# Tuning a minibinder against a fibrinogen C-terminal domain

The target is a fibrinogen C-terminal domain-containing protein from Eumetazoa, possibly a single domain of it. The site combines a helical stretch bearing aromatic side chains with strands and loops that mix nonpolar and charged residues.

Target sequence: MSIVSVSSWNDLLFKRIFCNQVIQRRMDGSEDFYRNWSDYQHGFGDTCGEFWIGNDNLYRLTSTSKYQLLIVLEDFDGNLACAVYDSFSVGPPSSNYTLKIGNYRGTAGDSLKYHNNMTFSTFDHYYLKQNCPARYKGVWWYNDCHASNLNGRYLHGNHTTYADGVNWFAFRDYHYSLKFTEMRAEMI

The starting design is a helical minibinder of 91 residues: MDEAQKRRYIRYLRRALPEYYVRADDSPQSERFFKELAAAITAFPDDVFTPEEKREVLALAAEPNTPEGRAKRKAFVARMLDKLLRILKRQ

In silico complex, binder last:
Amino acid sequence: MSIVSVSSWNDLLFKRIFCNQVIQRRMDGSEDFYRNWSDYQHGFGDTCGEFWIGNDNLYRLTSTSKYQLLIVLEDFDGNLACAVYDSFSVGPPSSNYTLKIGNYRGTAGDSLKYHNNMTFSTFDHYYLKQNCPARYKGVWWYNDCHASNLNGRYLHGNHTTYADGVNWFAFRDYHYSLKFTEMRAEMI
Amino acid sequence: MDEAQKRRYIRYLRRALPEYYVRADDSPQSERFFKELAAAITAFPDDVFTPEEKREVLALAAEPNTPEGRAKRKAFVARMLDKLLRILKRQ
Repeated sequence: MSIVSVSSWNDLLFKRIFCNQVIQRRMDGSEDFYRNWSDYQHGFGDTCGEFWIGNDNLYRLTSTSKYQLLIVLEDFDGNLACAVYDSFSVGPPSSNYTLKIGNYRGTAGDSLKYHNNMTFSTFDHYYLKQNCPARYKGVWWYNDCHASNLNGRYLHGNHTTYADGVNWFAFRDYHYSLKFTEMRAEMI
Repeated sequence: MDEAQKRRYIRYLRRALPEYYVRADDSPQSERFFKELAAAITAFPDDVFTPEEKREVLALAAEPNTPEGRAKRKAFVARMLDKLLRILKRQ
């Protein structure tokens, strides 16, 4: 009996459940997330490691079908939390990929509602009164400025600097940079 | 499956299990998600999930998607989360 075919089926099952439609991941700090507008448009990183899918890809994905957004967070103490938004899309490049999200459910607390209807911003492309990307060392749908900063600096837990880590305010506040983040868009 | 791959899949599963708490409702999507978790659990080696645990999750997946059924599913998920964390903390 061939064990190879059983192993292939297990890989396909795990890939379907755990790797399908991931748009962002942080896990070890190996990838630089403080990047310019062009890099965020095209995407970067390794789909099996840390990466960003690319805003053009995200727009094409979310404009052709309906999606919900799932976010999984883990701290360095092993605490897991998640947030689910029952609709999720980003606008076209002409809208600067404006974020649209639906109703929140979860255990992480809602640190993305503050960003609903905001444009995507990088240090070299923003319409904000202040340069939130440069100030918080990240890239996000900044308002003035953020309740979440998942593309921020990978600061390995507690940090003395303010709100410039991989932060989700409702989960671990502005002085804690998370161990793991994963954003997934799942078709409804 | 070597030990490094087994530990990687344990981490993935542990990160997926809390989604059931959040997504559990009367929808077909919630029920499909639990059945996929059950399939993933049964695909692990017996030294991660015992045959008894695999039989239990399959029985839970077969129960109607009622508030009582979802409560049993959540309780099972909580026990598996604790188990998987203990496995990951062992070096």

All structures and binding effects here come from computation, not experiment. Each trial makes substitutions in the incumbent, the best design so far, and is compared with it.

## 1. Q5K

What does Q5K, a new positive charge in the binder's first helix, do?

Result: Predicted binding is about the same, so the starting design stays. Q5 only grazes target D11, whereas lysine forms a salt bridge with it. Competition from water may leave that bridge worth little.

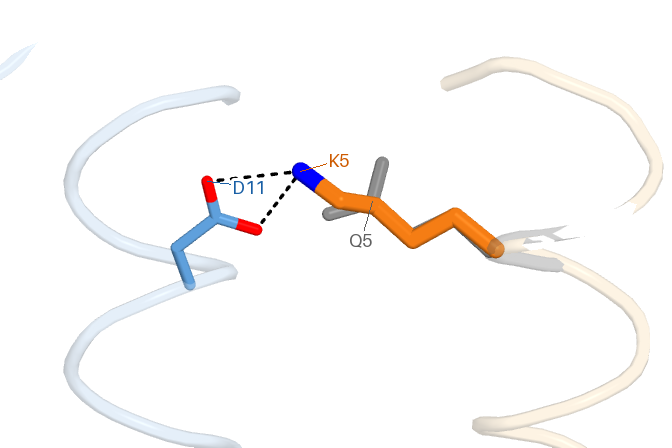
Q5K beside target D11, with the old side chain gray, the new one orange and target residues blue. Dashes in these pictures mark polar contacts in a single prediction; the description keeps to bonds found in a majority of the models.

## 2. R15N+A43D

How does the binder fare with R15N+A43D, in its first and second helices?

Result: It is predicted to bind far more weakly, and the pair is dropped. In the incumbent, R15 forms a salt bridge with target E74 and rests against target F180, while A43 hardly reaches target N10 and L13. The variant cannot be placed reliably. Losing arginine is the likelier cause, though the pair does not isolate it.

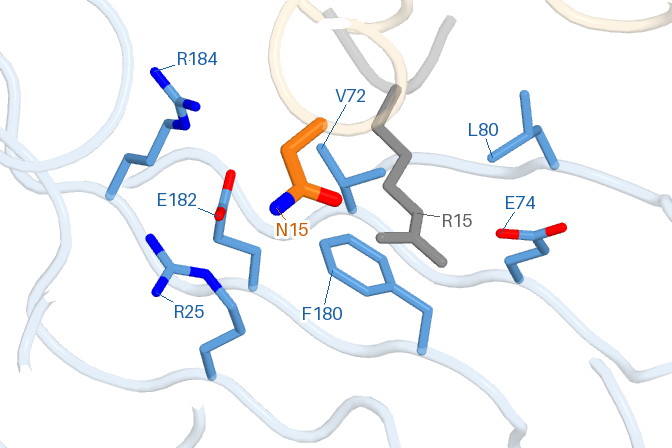
R15N among target residues including V72, E74 and F180.

## 3. R15F+E36D

What follows from an aromatic ring and a shorter acid, R15F+E36D?

Result: Predicted binding is weaker, and neither substitution is kept. Phenylalanine cannot reproduce R15's salt bridge to target E74, and aspartate may fall short of target I17, which E36 touches. Either could matter, and the bound arrangement is uncertain.

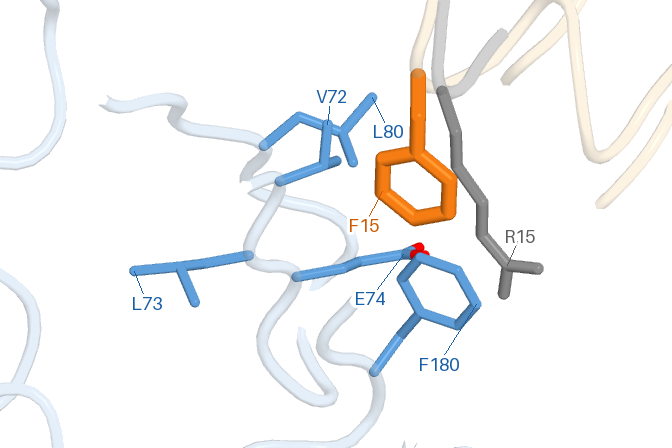
R15F laid onto the earlier design's pose, near target V72, E74, L80 and F180.

## 4. F44L

Does F44L, in a binder loop, make a difference?

Result: Predicted binding is essentially unchanged, and the incumbent stays. F44 lies against target F14, while leucine makes no lasting target contact, so this interaction appears dispensable.

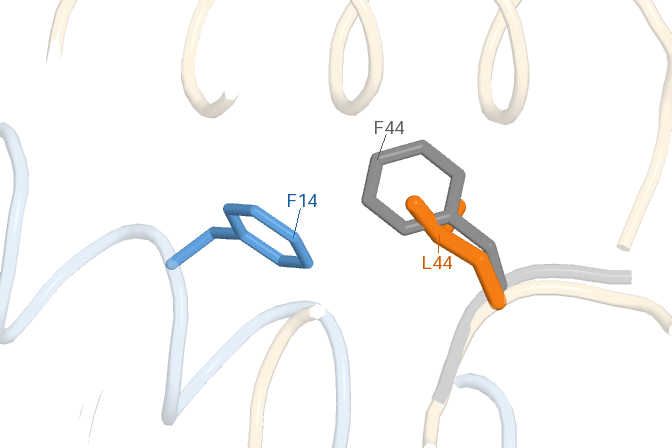
F44L next to target F14.

## 5. R14N

What happens when R14N puts a short, neutral side chain in the first helix?

Result: Predicted binding is much weaker, so R14 stays. This arginine pairs with target E74, hydrogen-bonds to the backbone of target G78 and leans on target L80. Asparagine probably lacks the reach and charge to do the same, and no dependable complex emerges.

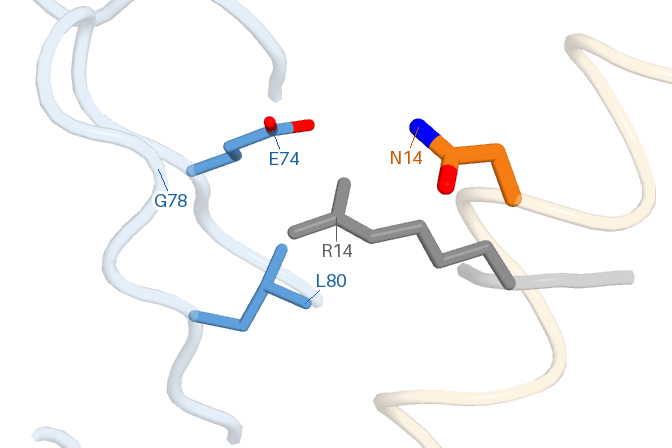
R14N with target E74, G78 and L80.

## 6. R14Y+E36V

And if the binder takes tyrosine there, in R14Y+E36V?

Result: The variant is predicted to bind far more weakly and is discarded. Its position on the target is unresolved. E36's contact with target I17 may suffer, but the previous trial suggests that losing R14's charge and hydrogen bonding is explanation enough.

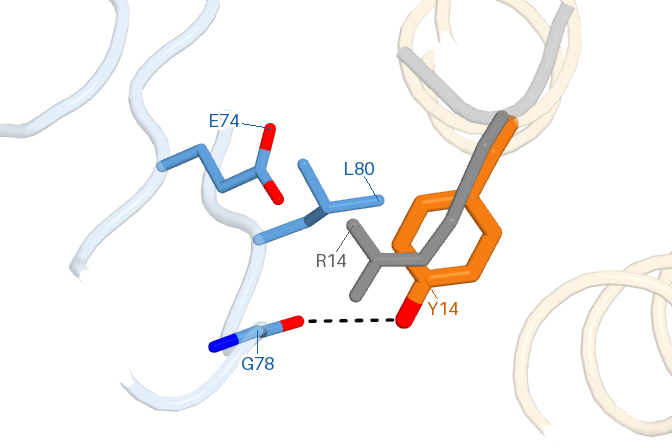
R14Y near target E74, G78 and L80.

## 7. R15L

How does nonpolar leucine serve the binder in R15L?

Result: Predicted binding is far weaker, and R15 is retained. No trustworthy placement is found. Leucine might still touch target F180 but cannot form a salt bridge with target E74, a shortcoming shared by asparagine and phenylalanine. Here position 15 alone is responsible.

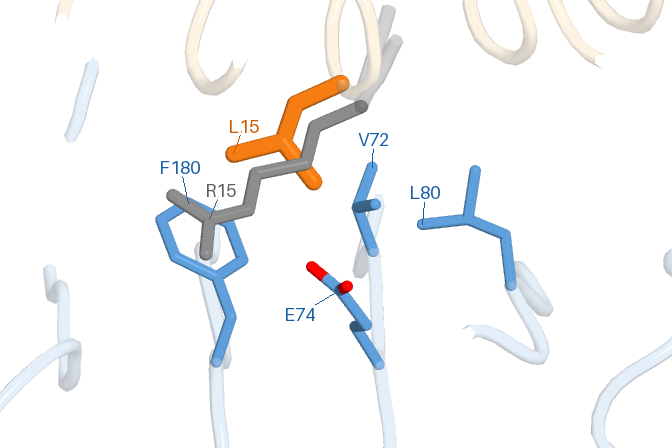
R15L facing target V72, E74, L80 and F180.

## 8. Y12H+L81M

What comes of Y12H+L81M, in the binder's first and fourth helices?

Result: Predicted binding is stronger, and this becomes the incumbent. Histidine sits against target F18 as tyrosine does, while M81 settles onto target L80, which L81 only brushes. Flexible methionine may fit that surface better, but neither substitution can be credited separately.

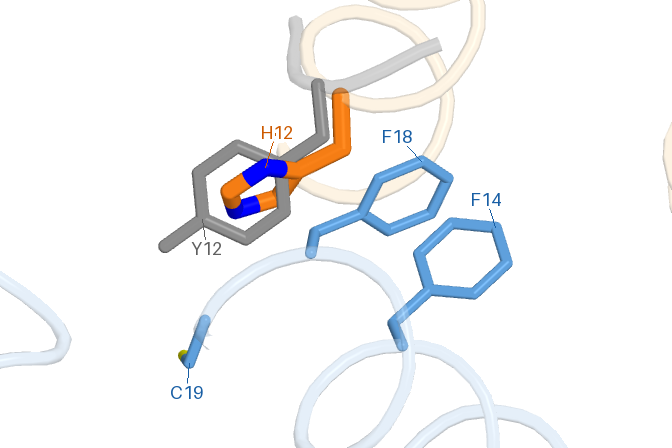
Y12H beside target F14, F18 and C19.

## 9. V22E

What is the effect of adding an acid to the first helix with V22E?

Result: The design is predicted to bind much more weakly, so valine stays. V22 nestles among target C82, V84, R105 and G106. The variant has no reliable bound structure, but burying a larger, charged group there plausibly costs more than the nearby arginine can repay.

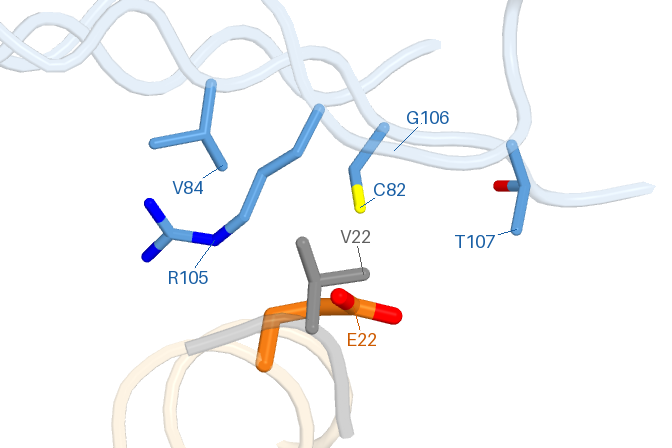
V22E amid target C82, V84, R105, G106 and T107.

## 10. R23K

Does it matter which positive side chain the binder carries, as R23K asks?

Result: Predicted binding holds level, and the incumbent keeps R23. Both side chains touch target V84 and form a salt bridge with target E186, which probably explains the tie.

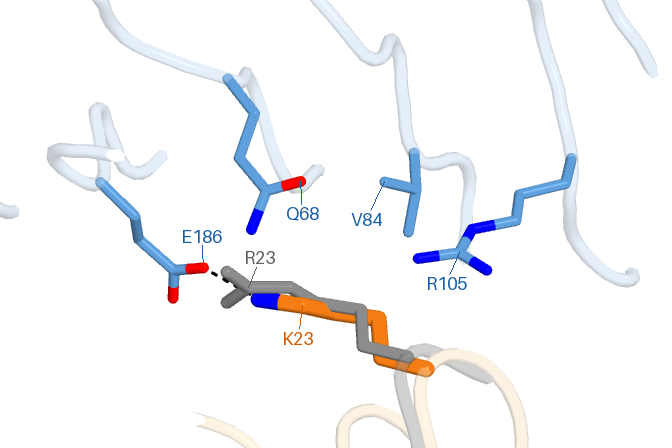
R23K with target Q68, V84, R105 and E186.

## 11. H12F

What if H12F makes the binder's ring at position 12 wholly nonpolar?

Result: Predicted binding is weaker, and histidine remains. Both rings meet target F18, and binder L13 even gains a contact with that residue. The contacts do not explain the loss.

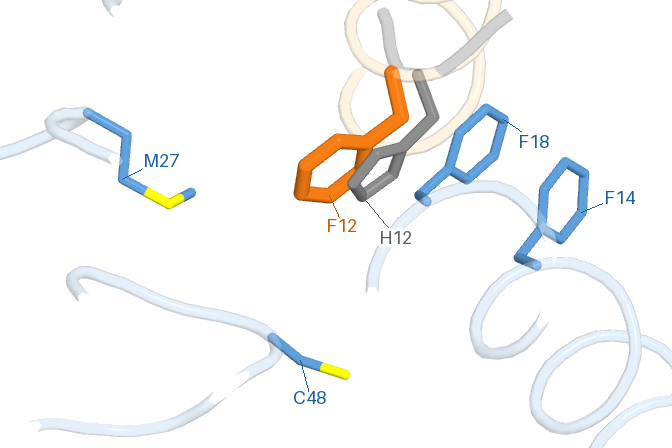
H12F near target F14, F18, M27 and C48.

## 12. P18A+L85R

How does the binder respond to P18A+L85R, in its first and fourth helices?

Result: It is predicted to bind more tightly, and both substitutions carry forward. Where L85 skims target G78, arginine lies against it and hydrogen-bonds to target N79 and the backbone of target D77. A18 keeps proline's contact with target L80 but not with target C82, and binder R15 gains contacts with target V72 and L80. The hydrogen bonds may help, as may alanine's better fit to a helix; their shares are unknown.

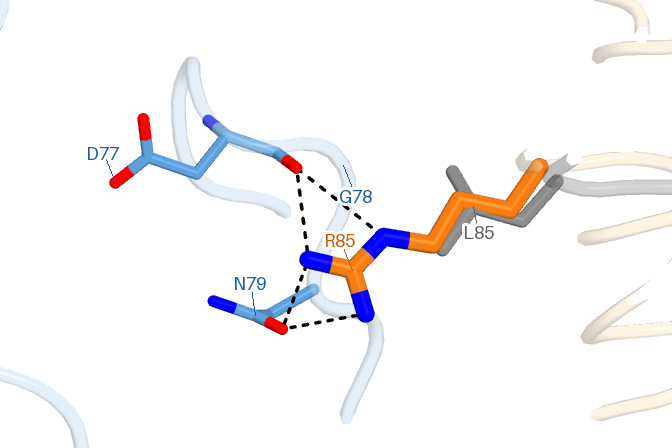
L85R alongside target D77, G78 and N79.

## 13. H12V+R15W

What does H12V+R15W do by removing one ring from the first helix and adding another?

Result: Predicted binding is far weaker, and the incumbent stands. H12 contacts target F18, while R15 spans target V72, L80 and F180 and pairs with target E74. The variant's placement is unclear. Losing that salt bridge fits the other substitutions at position 15, though valine may contribute.

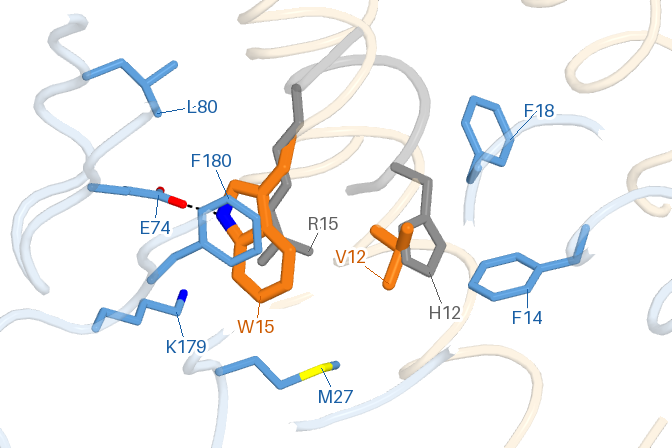
H12V+R15W with target residues including F18, E74, L80 and F180.

## 14. E19L

What happens when E19L trades an acid in the first helix for leucine?

Result: The variant is predicted to bind far more tightly and becomes the incumbent. E19 touches target L70 and forms a salt bridge with target R184, but also sits near the negative charge of target E186. Leucine gives up the bridge and fits against target L70, V72 and C82. Covering this nonpolar patch and removing the repulsion probably outweigh the lost pairing.

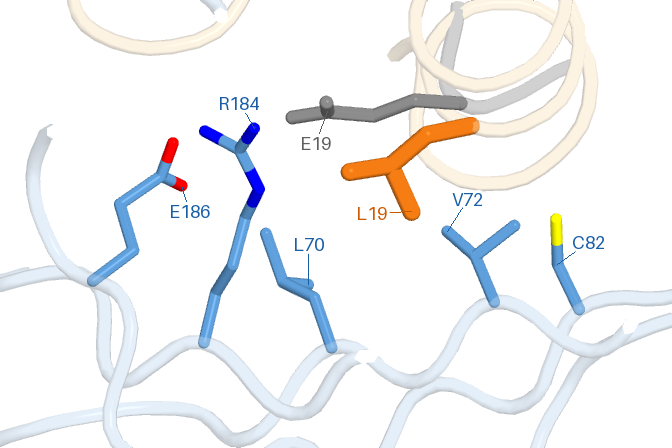
E19L among target L70, V72, C82, R184 and E186.

## 15. Q5Y+R23Y

How do two new binder tyrosines, Q5Y+R23Y, compare?

Result: Predicted binding barely moves, and neither is adopted. Unlike Q5, Y5 holds a contact with target D11 and hydrogen-bonds to the target backbone at S7 and D11. Y23 exchanges the salt bridge to target E186 for a hydrogen bond to target Q68 and contacts with target L70 and V84. Gains and losses may cancel.

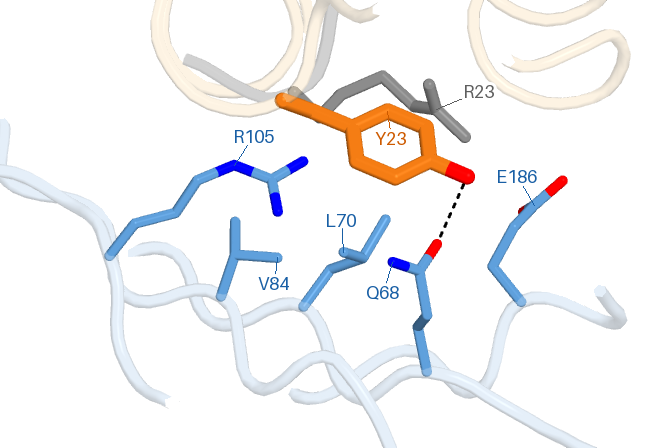
R23Y near target Q68, L70, V84, R105 and E186.

## 16. M1L+R15L

What do two leucines, M1L+R15L, do to this incumbent?

Result: Predicted binding is much weaker, and the pair is rejected. No convincing complex forms in the model. Binder M1 has no persistent target contact, whereas R15 engages target V72, E74 and F180. Together with trial 7, this points to R15L.

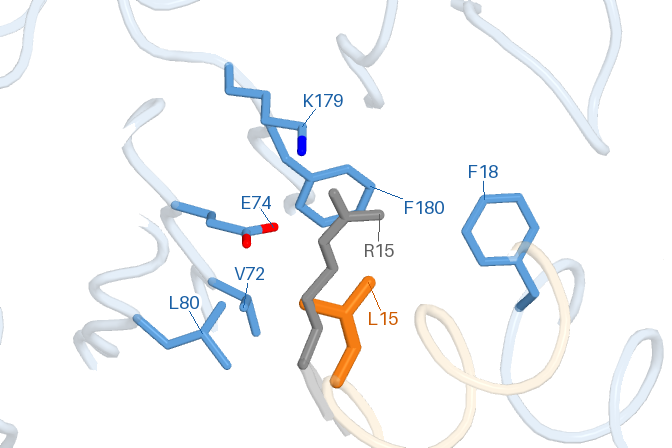
R15L with target residues including V72, E74, K179 and F180.

## 17. Y9S+F44L

What follows when Y9S+F44L removes two of the binder's aromatic rings?

Result: Predicted binding is comparable, leaving the incumbent in place. Y9 contacts target F14 and F18, and serine keeps only the former. L44 now reaches target F14, which F44 no longer steadily touches, and binder E36 gains a salt bridge with target R16. These gains may offset the loss.

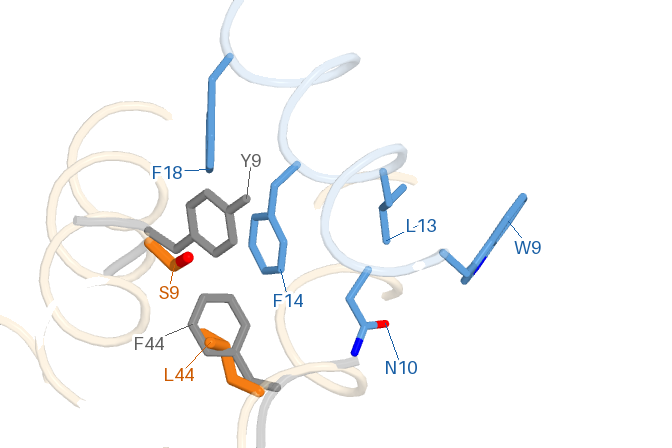
Y9S+F44L beside target W9, N10, L13, F14 and F18.

## What this target wants from a binder

The best design carries Y12H+P18A+E19L+L81M+L85R. It is predicted to bind far more tightly than the start, with a confidently modelled interface.

Final sequence: MDEAQKRRYIRHLRRALALYYVRADDSPQSERFFKELAAAITAFPDDVFTPEEKREVLALAAEPNTPEGRAKRKAFVARMMDKLRRILKRQ

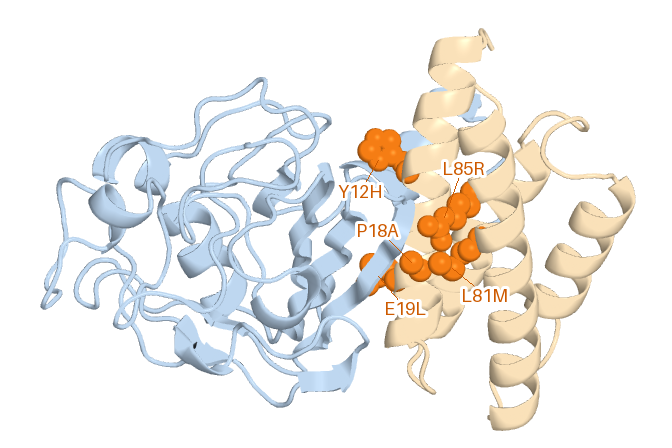
The whole final complex, with the target pale blue, the binder pale orange and side chains that differ from the start as orange spheres.

The predictions favor an interface carried by the binder's first helix, with arginines at 14 and 15 pairing with target E74. Beside them, they favor nonpolar side chains: leucine at 19 over target L70, V72 and C82, and valine at 22 against target C82. Histidine is preferred to phenylalanine at binder position 12. Binder A18 and M81 near target L80, and R85 hydrogen-bonding around target D77 and N79, are favored too, though each is tested only within a pair.

Binder positions 5, 9, 23 and 44 tolerate the substitutions tried, and extra contacts there bring no clear predicted gain. The predictions argue against replacing R14 or R15 with a neutral residue, or placing glutamate at binder position 19 or 22.